# Nanobody changes at the surface of a sulfurtransferase

A phenylalanine in a surface loop marks this site on the rhodanese-related sulfurtransferase of *Owenweeksia hongkongensis*, offering an aromatic ring among many polar and charged side chains. Every structure and every effect on binding described here is computed, not measured.

Target sequence: MFRLTKNKITLKIYNMKKLVYLMFPMLVFMASCGAQSTGDKDVTVAEAREMIKDDKVVIIDVRTPEEYEKGHLEGATLINFFGDDFDQKIAELPKDQEYLVYCHSGNRSGKAVKKMEEAGFTNTHNMTGGWSSWSAEVESKK

Starting nanobody: QVQLQESGGGLVQAGGSLRLSCAASGNILSNSDVGWYRQAPGKEREFVAAIYSGGDTYYADSVKGRFTISRDNAKNTVYLQMNSLKPEDTAVYYCASLDDGYWGQGTQVTVSS

Here is the predicted structure of the unmutated complex.
């Protein structure tokens, strides 16, 4: 009686672990297939420079008009994050387009990307370091 | 609950100086982009100065060389030192958290000739 109980317990534990291992990869795979978090990630200035070589990327400057006038990325569209009409202007944009979003430091543009994601945009990128890092790289190449 | 509050306004003779302060009850002014704006009677609100999270600054041409923006992170306070004041500097001055879209209530600066 006692010998059978130990062997049965060991075999039962082994079989349950094998079943969990087999089902665990399938659950992780299904969860990975269900995760559609693509394209909405931060990019560096270096990555942004490569991205904008393709004409399909839309560049959004979310700074103030005064900041934009002083200098901005070529081809950037100004949508002031501090403006009363920010949400309206974002709602007018195609949601399936690829966007590069930047501000001076990355803070406003991080919040702007979050609002765009909540509004159903699927391919938006915050440029970390913003205009500050972008313009500093240009100056260092002189 | 976070609130922006300006202080340090008042009446001053032309050529004088004032220091404005912008304080918050939270840490929203530390490591953030902060601006000063002003509005004279019957005019649109206009940009004065900004200090960015990295410590770099930007000034309107009309105040460059006379005004200095600075930050004290330990006090969670942004300052606007205004020197060589002119009657055209007369306005209500507002601080703004550019990161969060908050305005202060404003402080009156009046420069007499």

Numbering is sequential along each chain, with no antibody scheme. The phenylalanine is the target's F82, and the binder's A96, L98 and W103 gather against it. Each mutant is made from, and compared with, the best design so far, called the parent.

## L98I and G101H

What follows from L98I and G101H in CDR3? Computed binding goes down sharply. In the parent, L98 rests against the target's F82 and R108, while G101 only grazes F82. The mutant cannot be placed reliably on the target, and neither change can be singled out.

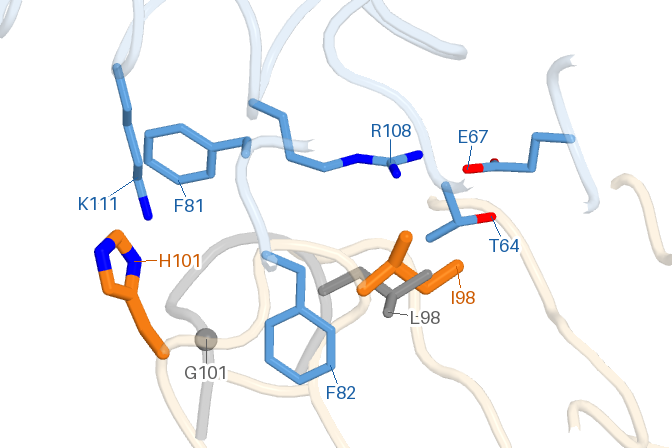
L98I and G101H, overlaid on the parent's pose near target F82 and R108, with old side chains gray, new ones orange and target residues blue. Each close-up shows one of several predicted models, with close polar atoms joined by dashes; only those that persist from model to model count as bonds in the text.

## N31W and L98T

How does N31W in CDR1 fare with L98T? The pair is predicted to destabilize the complex greatly. N31 only brushes the target's N107, and tryptophan adds considerable bulk there. Threonine offers less nonpolar surface than leucine for the target's F82. Either could matter, but no dependable binding mode emerges.

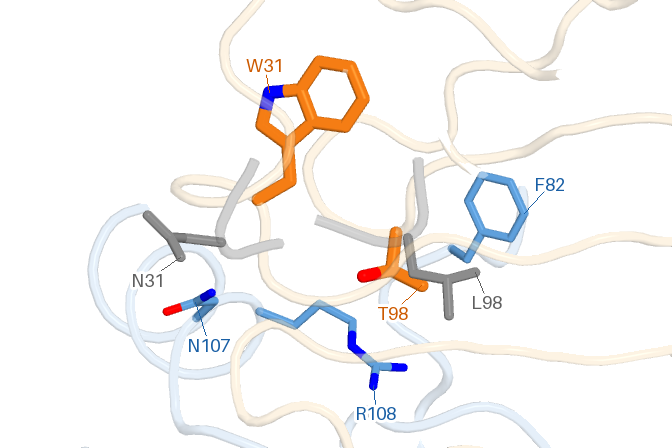
N31W and L98T, overlaid on the parent's pose near target F82, N107 and R108.

## D99N

What does D99N do in CDR3? It is predicted to weaken binding severely. D99 lies against the target's N107 and hydrogen-bonds to it, and also makes a backbone hydrogen bond with K111. The mutant's position is uncertain. Asparagine keeps the size but removes the charge, which suggests that a carboxylate matters near the target's basic R108 and K111.

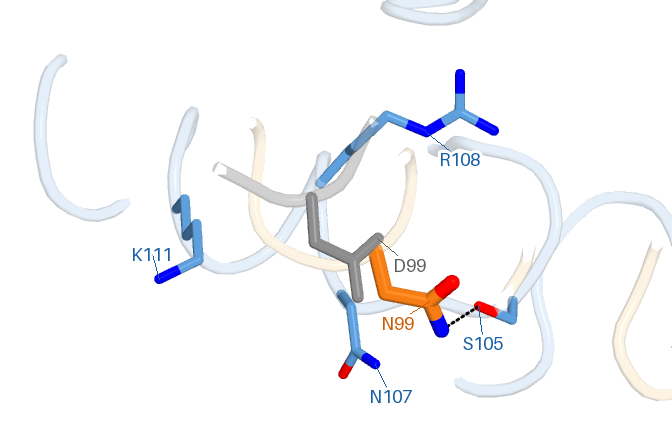
D99N with target N107, R108 and K111.

## Y52S and G101N

What about Y52S in CDR2 with G101N? This mutant is far inferior by the score. Y52 hydrogen-bonds to the target's E67 and leans on E67 and H104, a reach serine lacks. That loss is a plausible cause, but G101 beside the target's F82 changes too, and the modelled arrangement is unreliable.

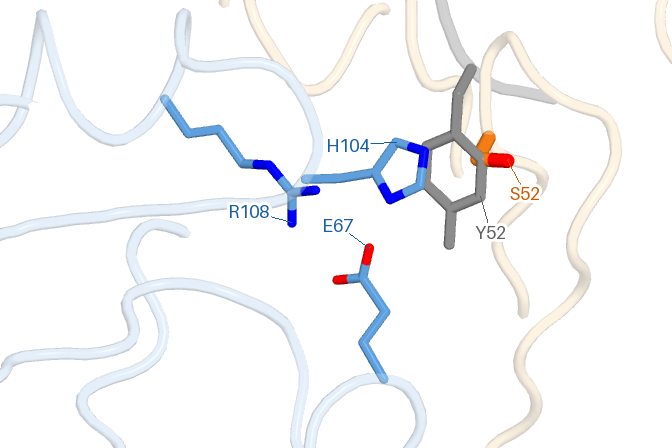
Y52S with target E67, H104 and R108.

## N31F and Y52F

How do N31F and Y52F compare with the parent? They are expected to reduce affinity greatly, and no convincing complex forms in the model. F52 keeps the ring but lacks the hydroxyl for bonding to the target's E67. The added bulk of F31 could also be responsible.

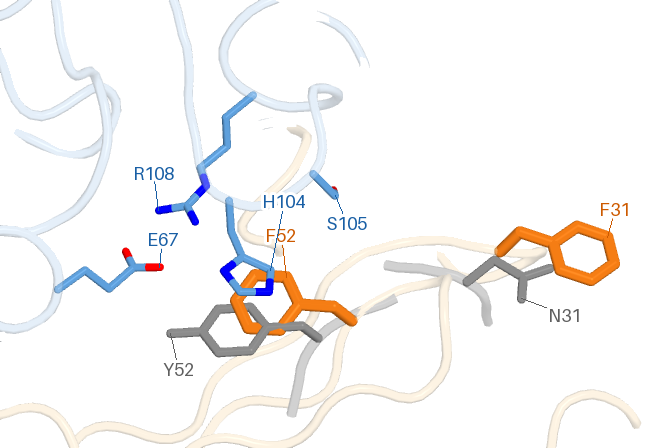
Y52F and N31F with target E67, H104, S105 and R108.

## D56E and A96S

What comes of D56E in CDR2 and A96S in CDR3? Computed binding drops steeply. D56 touches and hydrogen-bonds to the target's H104, and glutamate lengthens that side chain. Serine puts a hydroxyl where A96 meets the target's F82. Either might spoil a close fit, though the mutant's placement is too uncertain to tell.

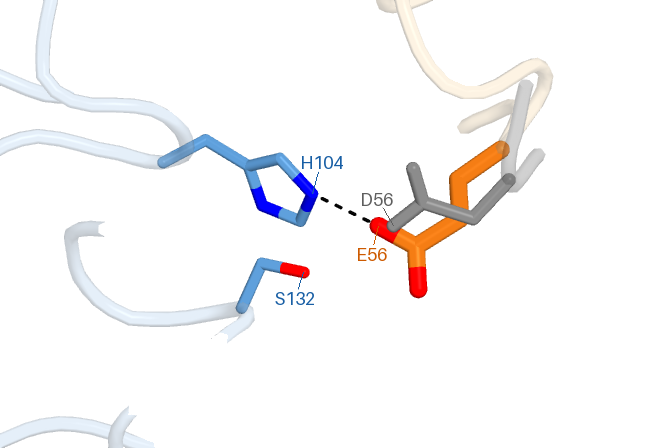
D56E with target H104 and S132.

## S32T

Does S32T in CDR1 make a difference? Computed binding stays about level, and the parent is retained. S32 scarcely reaches the target's N107, and T32 makes no lasting contact, so the added methyl group seems to have little to affect.

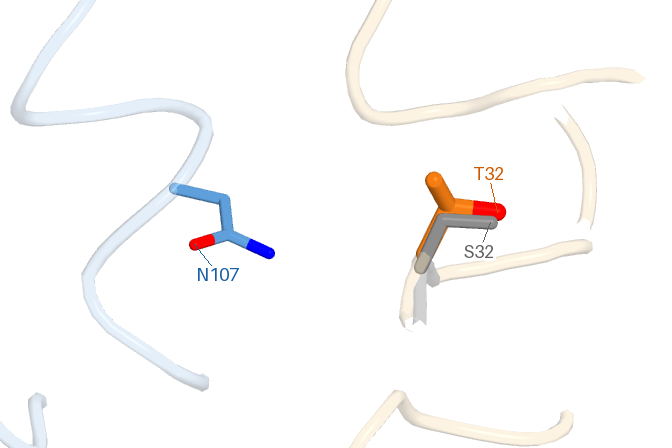
S32T with target N107.

## D33L

What is the effect of D33L in CDR1? It is predicted to destabilize the complex severely. D33 forms a salt bridge with the target's R108 and a hydrogen bond with S105. Leucine can supply neither, which probably explains why the mutant finds no well-defined position.

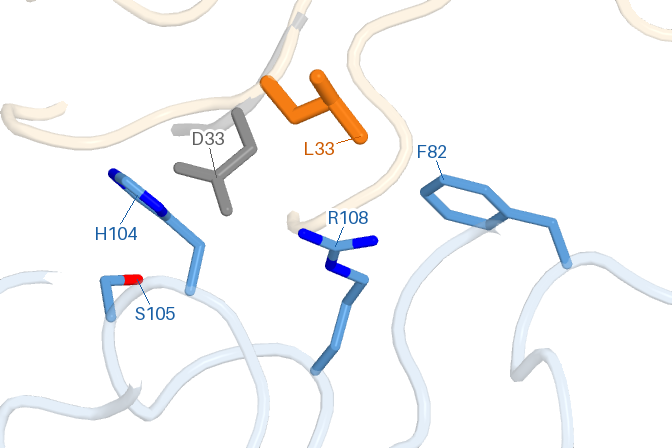
D33L with target F82, H104, S105 and R108.

## Y58M

How does Y58M in CDR2 fare? It is predicted to strengthen binding, and this mutant becomes the parent. Y58 rests on the target's helical residues E66 and K70, and M58 keeps both while adding E67. A flexible methionine may fit the carbon stretches of these charged side chains better than a rigid ring.

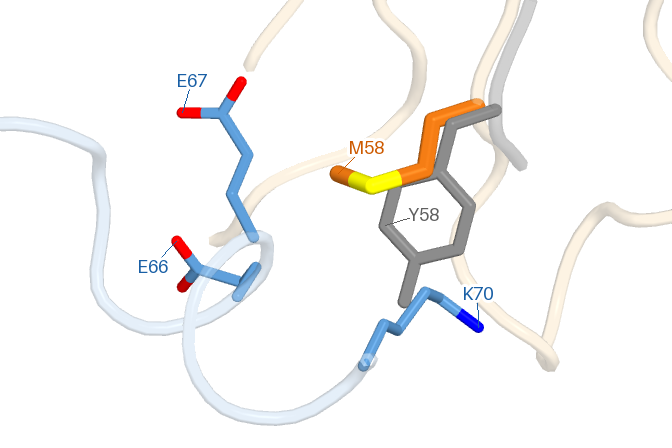
Y58M with target E66, E67 and K70.

## D56T and A96L

What happens with D56T and A96L? The pair is expected to reduce affinity. T56 loses hold of the target's H104, while L96 still meets F82. Elsewhere, the binder's D33 loses its salt bridge to R108, W103 leaves F82, and L98 trades its packing against R108 for a backbone hydrogen bond. The larger leucine may shift the interface, but the two changes are not separated.

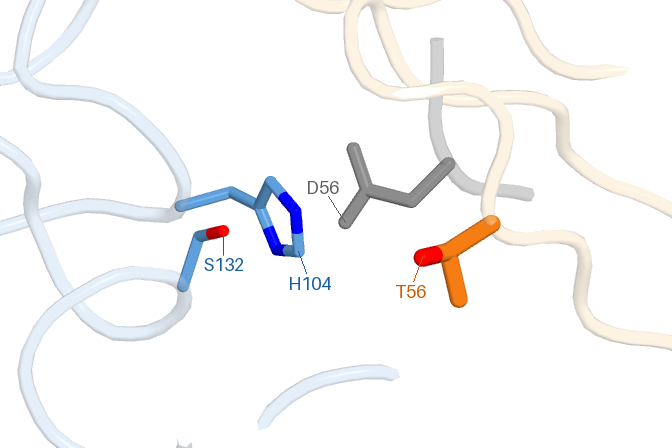
D56T with target H104 and S132.

## D100Y

Where does D100Y in CDR3 leave the design? Predicted affinity is essentially unchanged, so the parent stays. The salt bridge from D100 to the target's K111 gives way to a tyrosine lying against that lysine. Ring contact appears to compensate for the charge pair.

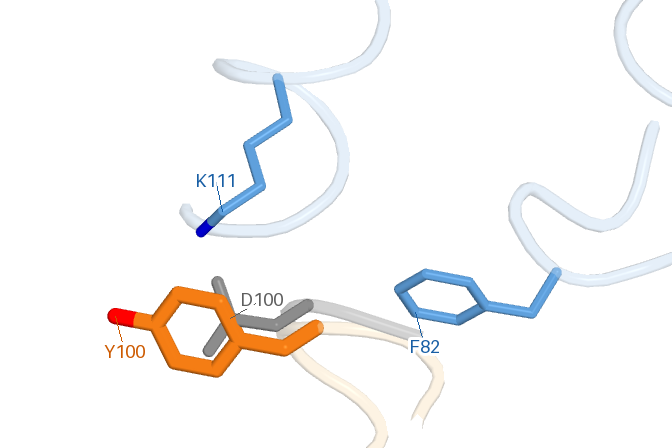
D100Y with target F82 and K111.

## S53T

What does S53T do in CDR2? It is about equal to the parent by the score and is not kept. S53 skims the target's S105 and N107, and T53 skims only S105. Such light contacts probably contribute little.

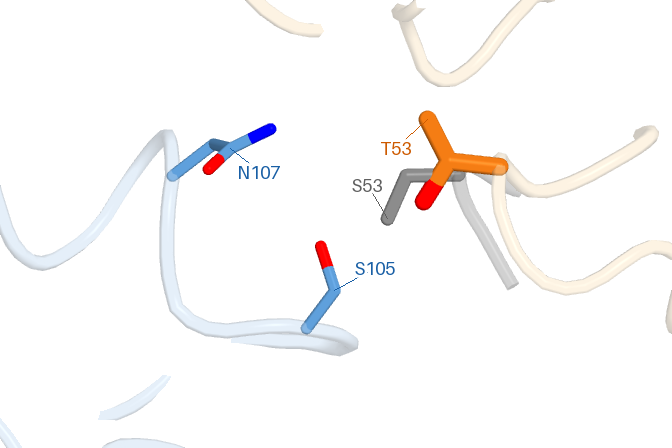
S53T with target S105 and N107.

## D56L and D99S

How does the complex respond to D56L and D99S? Computed binding falls a long way, with no trustworthy placement. Leucine cannot reproduce the hydrogen bond to the target's H104, and serine removes the carboxylate beside N107. Both losses may contribute.

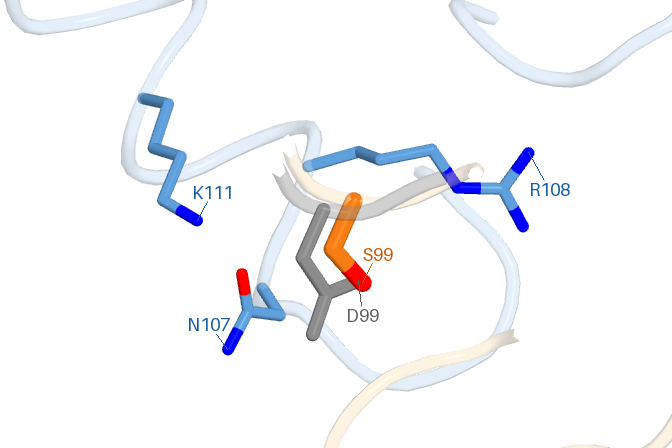
D99S with target N107, R108 and K111.

## D56T and D99W

What results from D56T with D99W? These changes are predicted to weaken binding greatly. T56 only grazes the target's H104. W99 keeps contact with N107 and the backbone hydrogen bond with K111, but loses the hydrogen bond to N107. The binder's A96 and W103 also come away from F82, so the disturbance seems to spread beyond the changed positions.

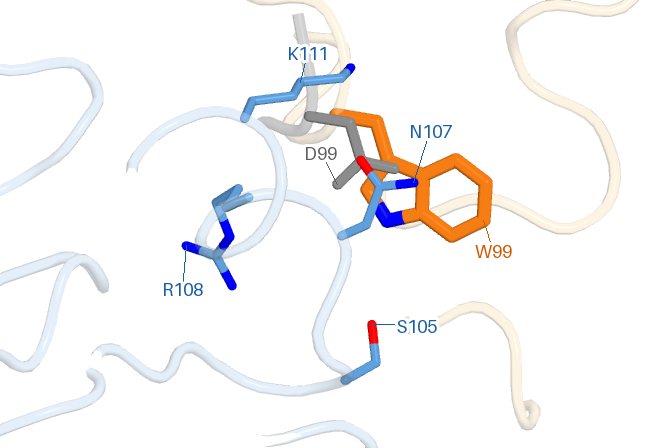
D99W with target S105, N107, R108 and K111.

## D56M

How does D56M fare on its own? It is inferior by the score. Methionine loses the hydrogen bond to the target's H104 and makes only glancing contact. This single change supports the inference that aspartate's short, polar side chain suits the histidine.

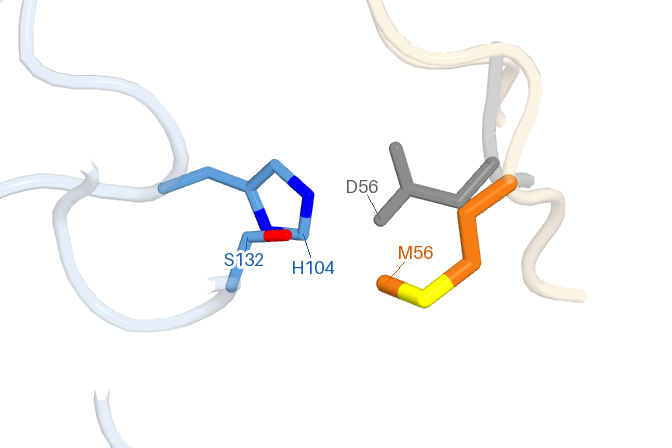
D56M with target H104 and S132.

## L98Q and D100E

What do L98Q and D100E do together? They are predicted to destabilize the complex. Q98 still touches the target's F82 but loses R108, while E100 preserves the salt bridge to K111. The contacts point toward position 98, though neither change is tested alone.

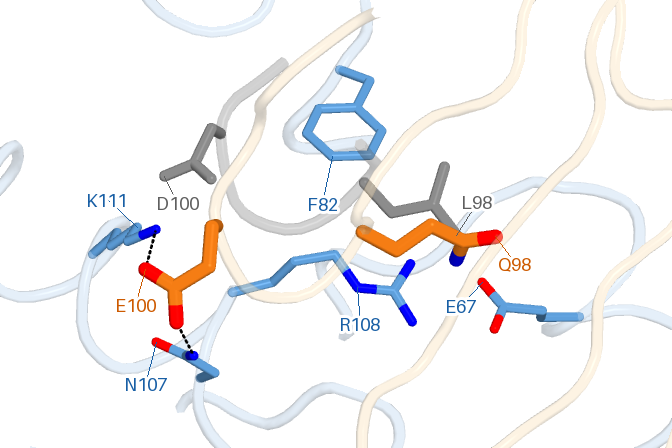
L98Q and D100E with target F82, R108 and K111.

## D56Q and M58V

What follows from D56Q and M58V in CDR2? They are expected to reduce affinity sharply, and the mutant's position is unresolved. Glutamine replaces the aspartate that bonds to the target's H104, and valine may be too short to span E66, E67 and K70. Their shares of the loss are unknown.

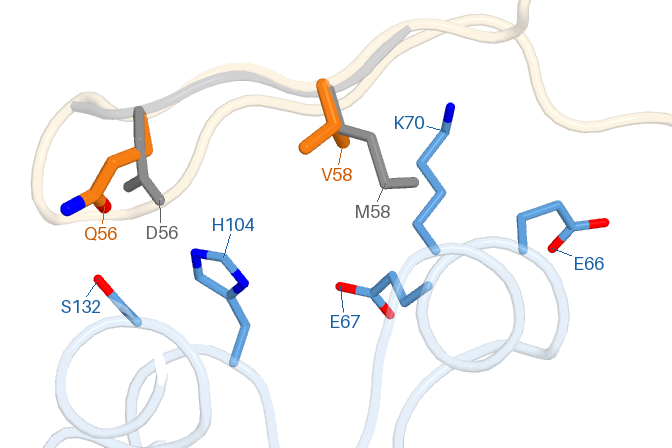
D56Q and M58V, overlaid on the parent's pose near target E66, E67, K70 and H104.

## L98Y and G101K

How do L98Y and G101K fare in CDR3? Computed binding goes up greatly, and both are carried forward. Y98 keeps the target's F82 and R108 and also reaches T64. Where glycine offered almost nothing, K101 lies along the target's F81 and F82 and hydrogen-bonds to the backbone of F81 and G83. These gains apparently outweigh any repulsion from the target's nearby K115, although the credit cannot be divided between the two changes.

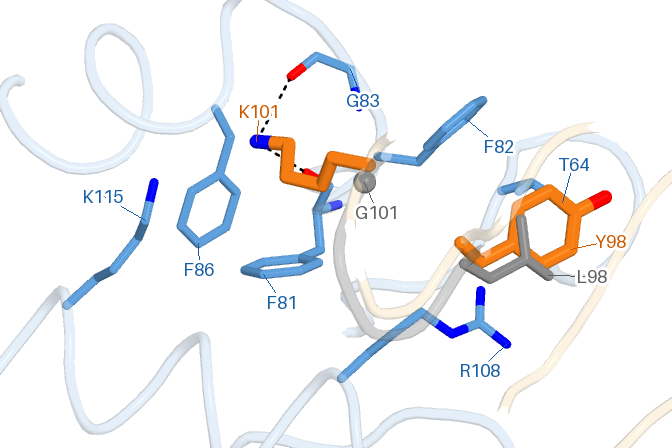
L98Y and G101K with target T64, F81, F82, G83, R108 and K115.

## The resulting design

The best design overall carries Y58M, L98Y and G101K. It is predicted to bind far more strongly than the starting nanobody, with a confidently modelled interface.

Final sequence: QVQLQESGGGLVQAGGSLRLSCAASGNILSNSDVGWYRQAPGKEREFVAAIYSGGDTMYADSVKGRFTISRDNAKNTVYLQMNSLKPEDTAVYYCASYDDKYWGQGTQVTVSS

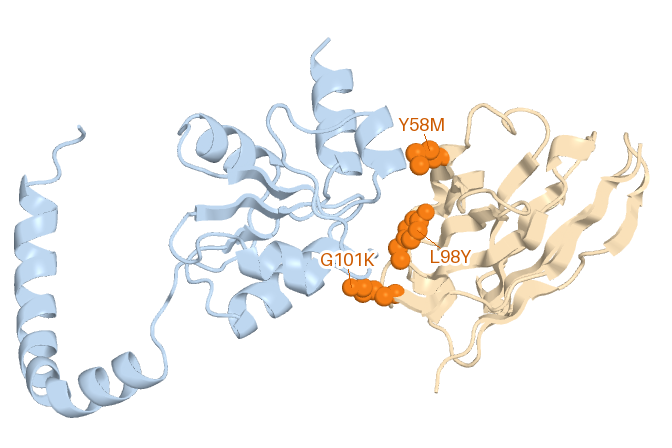
The final complex, with the target pale blue, the binder pale orange and side chains that differ from the start as orange spheres.

## What this target wants

The predictions favor close coverage of the target's F82 by the binder's A96, Y98, K101 and W103. An aromatic ring at 98 and a long hydrogen-bond donor at 101 work well as a pair.

They also favor aspartate at binder position 33 for the target's R108, at 56 for H104, and at 99 near N107 and K111. Along the target's E66–K70 helix, flexible M58 is preferred, accompanied by Y52 bonding to E67, F47 against E66 and D61 pairing with K70. Binder positions 32 and 53 tolerate threonine, and 100 accepts aspartate or tyrosine.

The clearest changes to avoid are D33L, D99N and D56M, each predicted to weaken binding on its own. Replacing Y52 or A96, adding an aromatic ring at 31, shortening M58, or putting isoleucine, threonine or glutamine at 98 also looks unfavorable, though that evidence comes only from paired changes.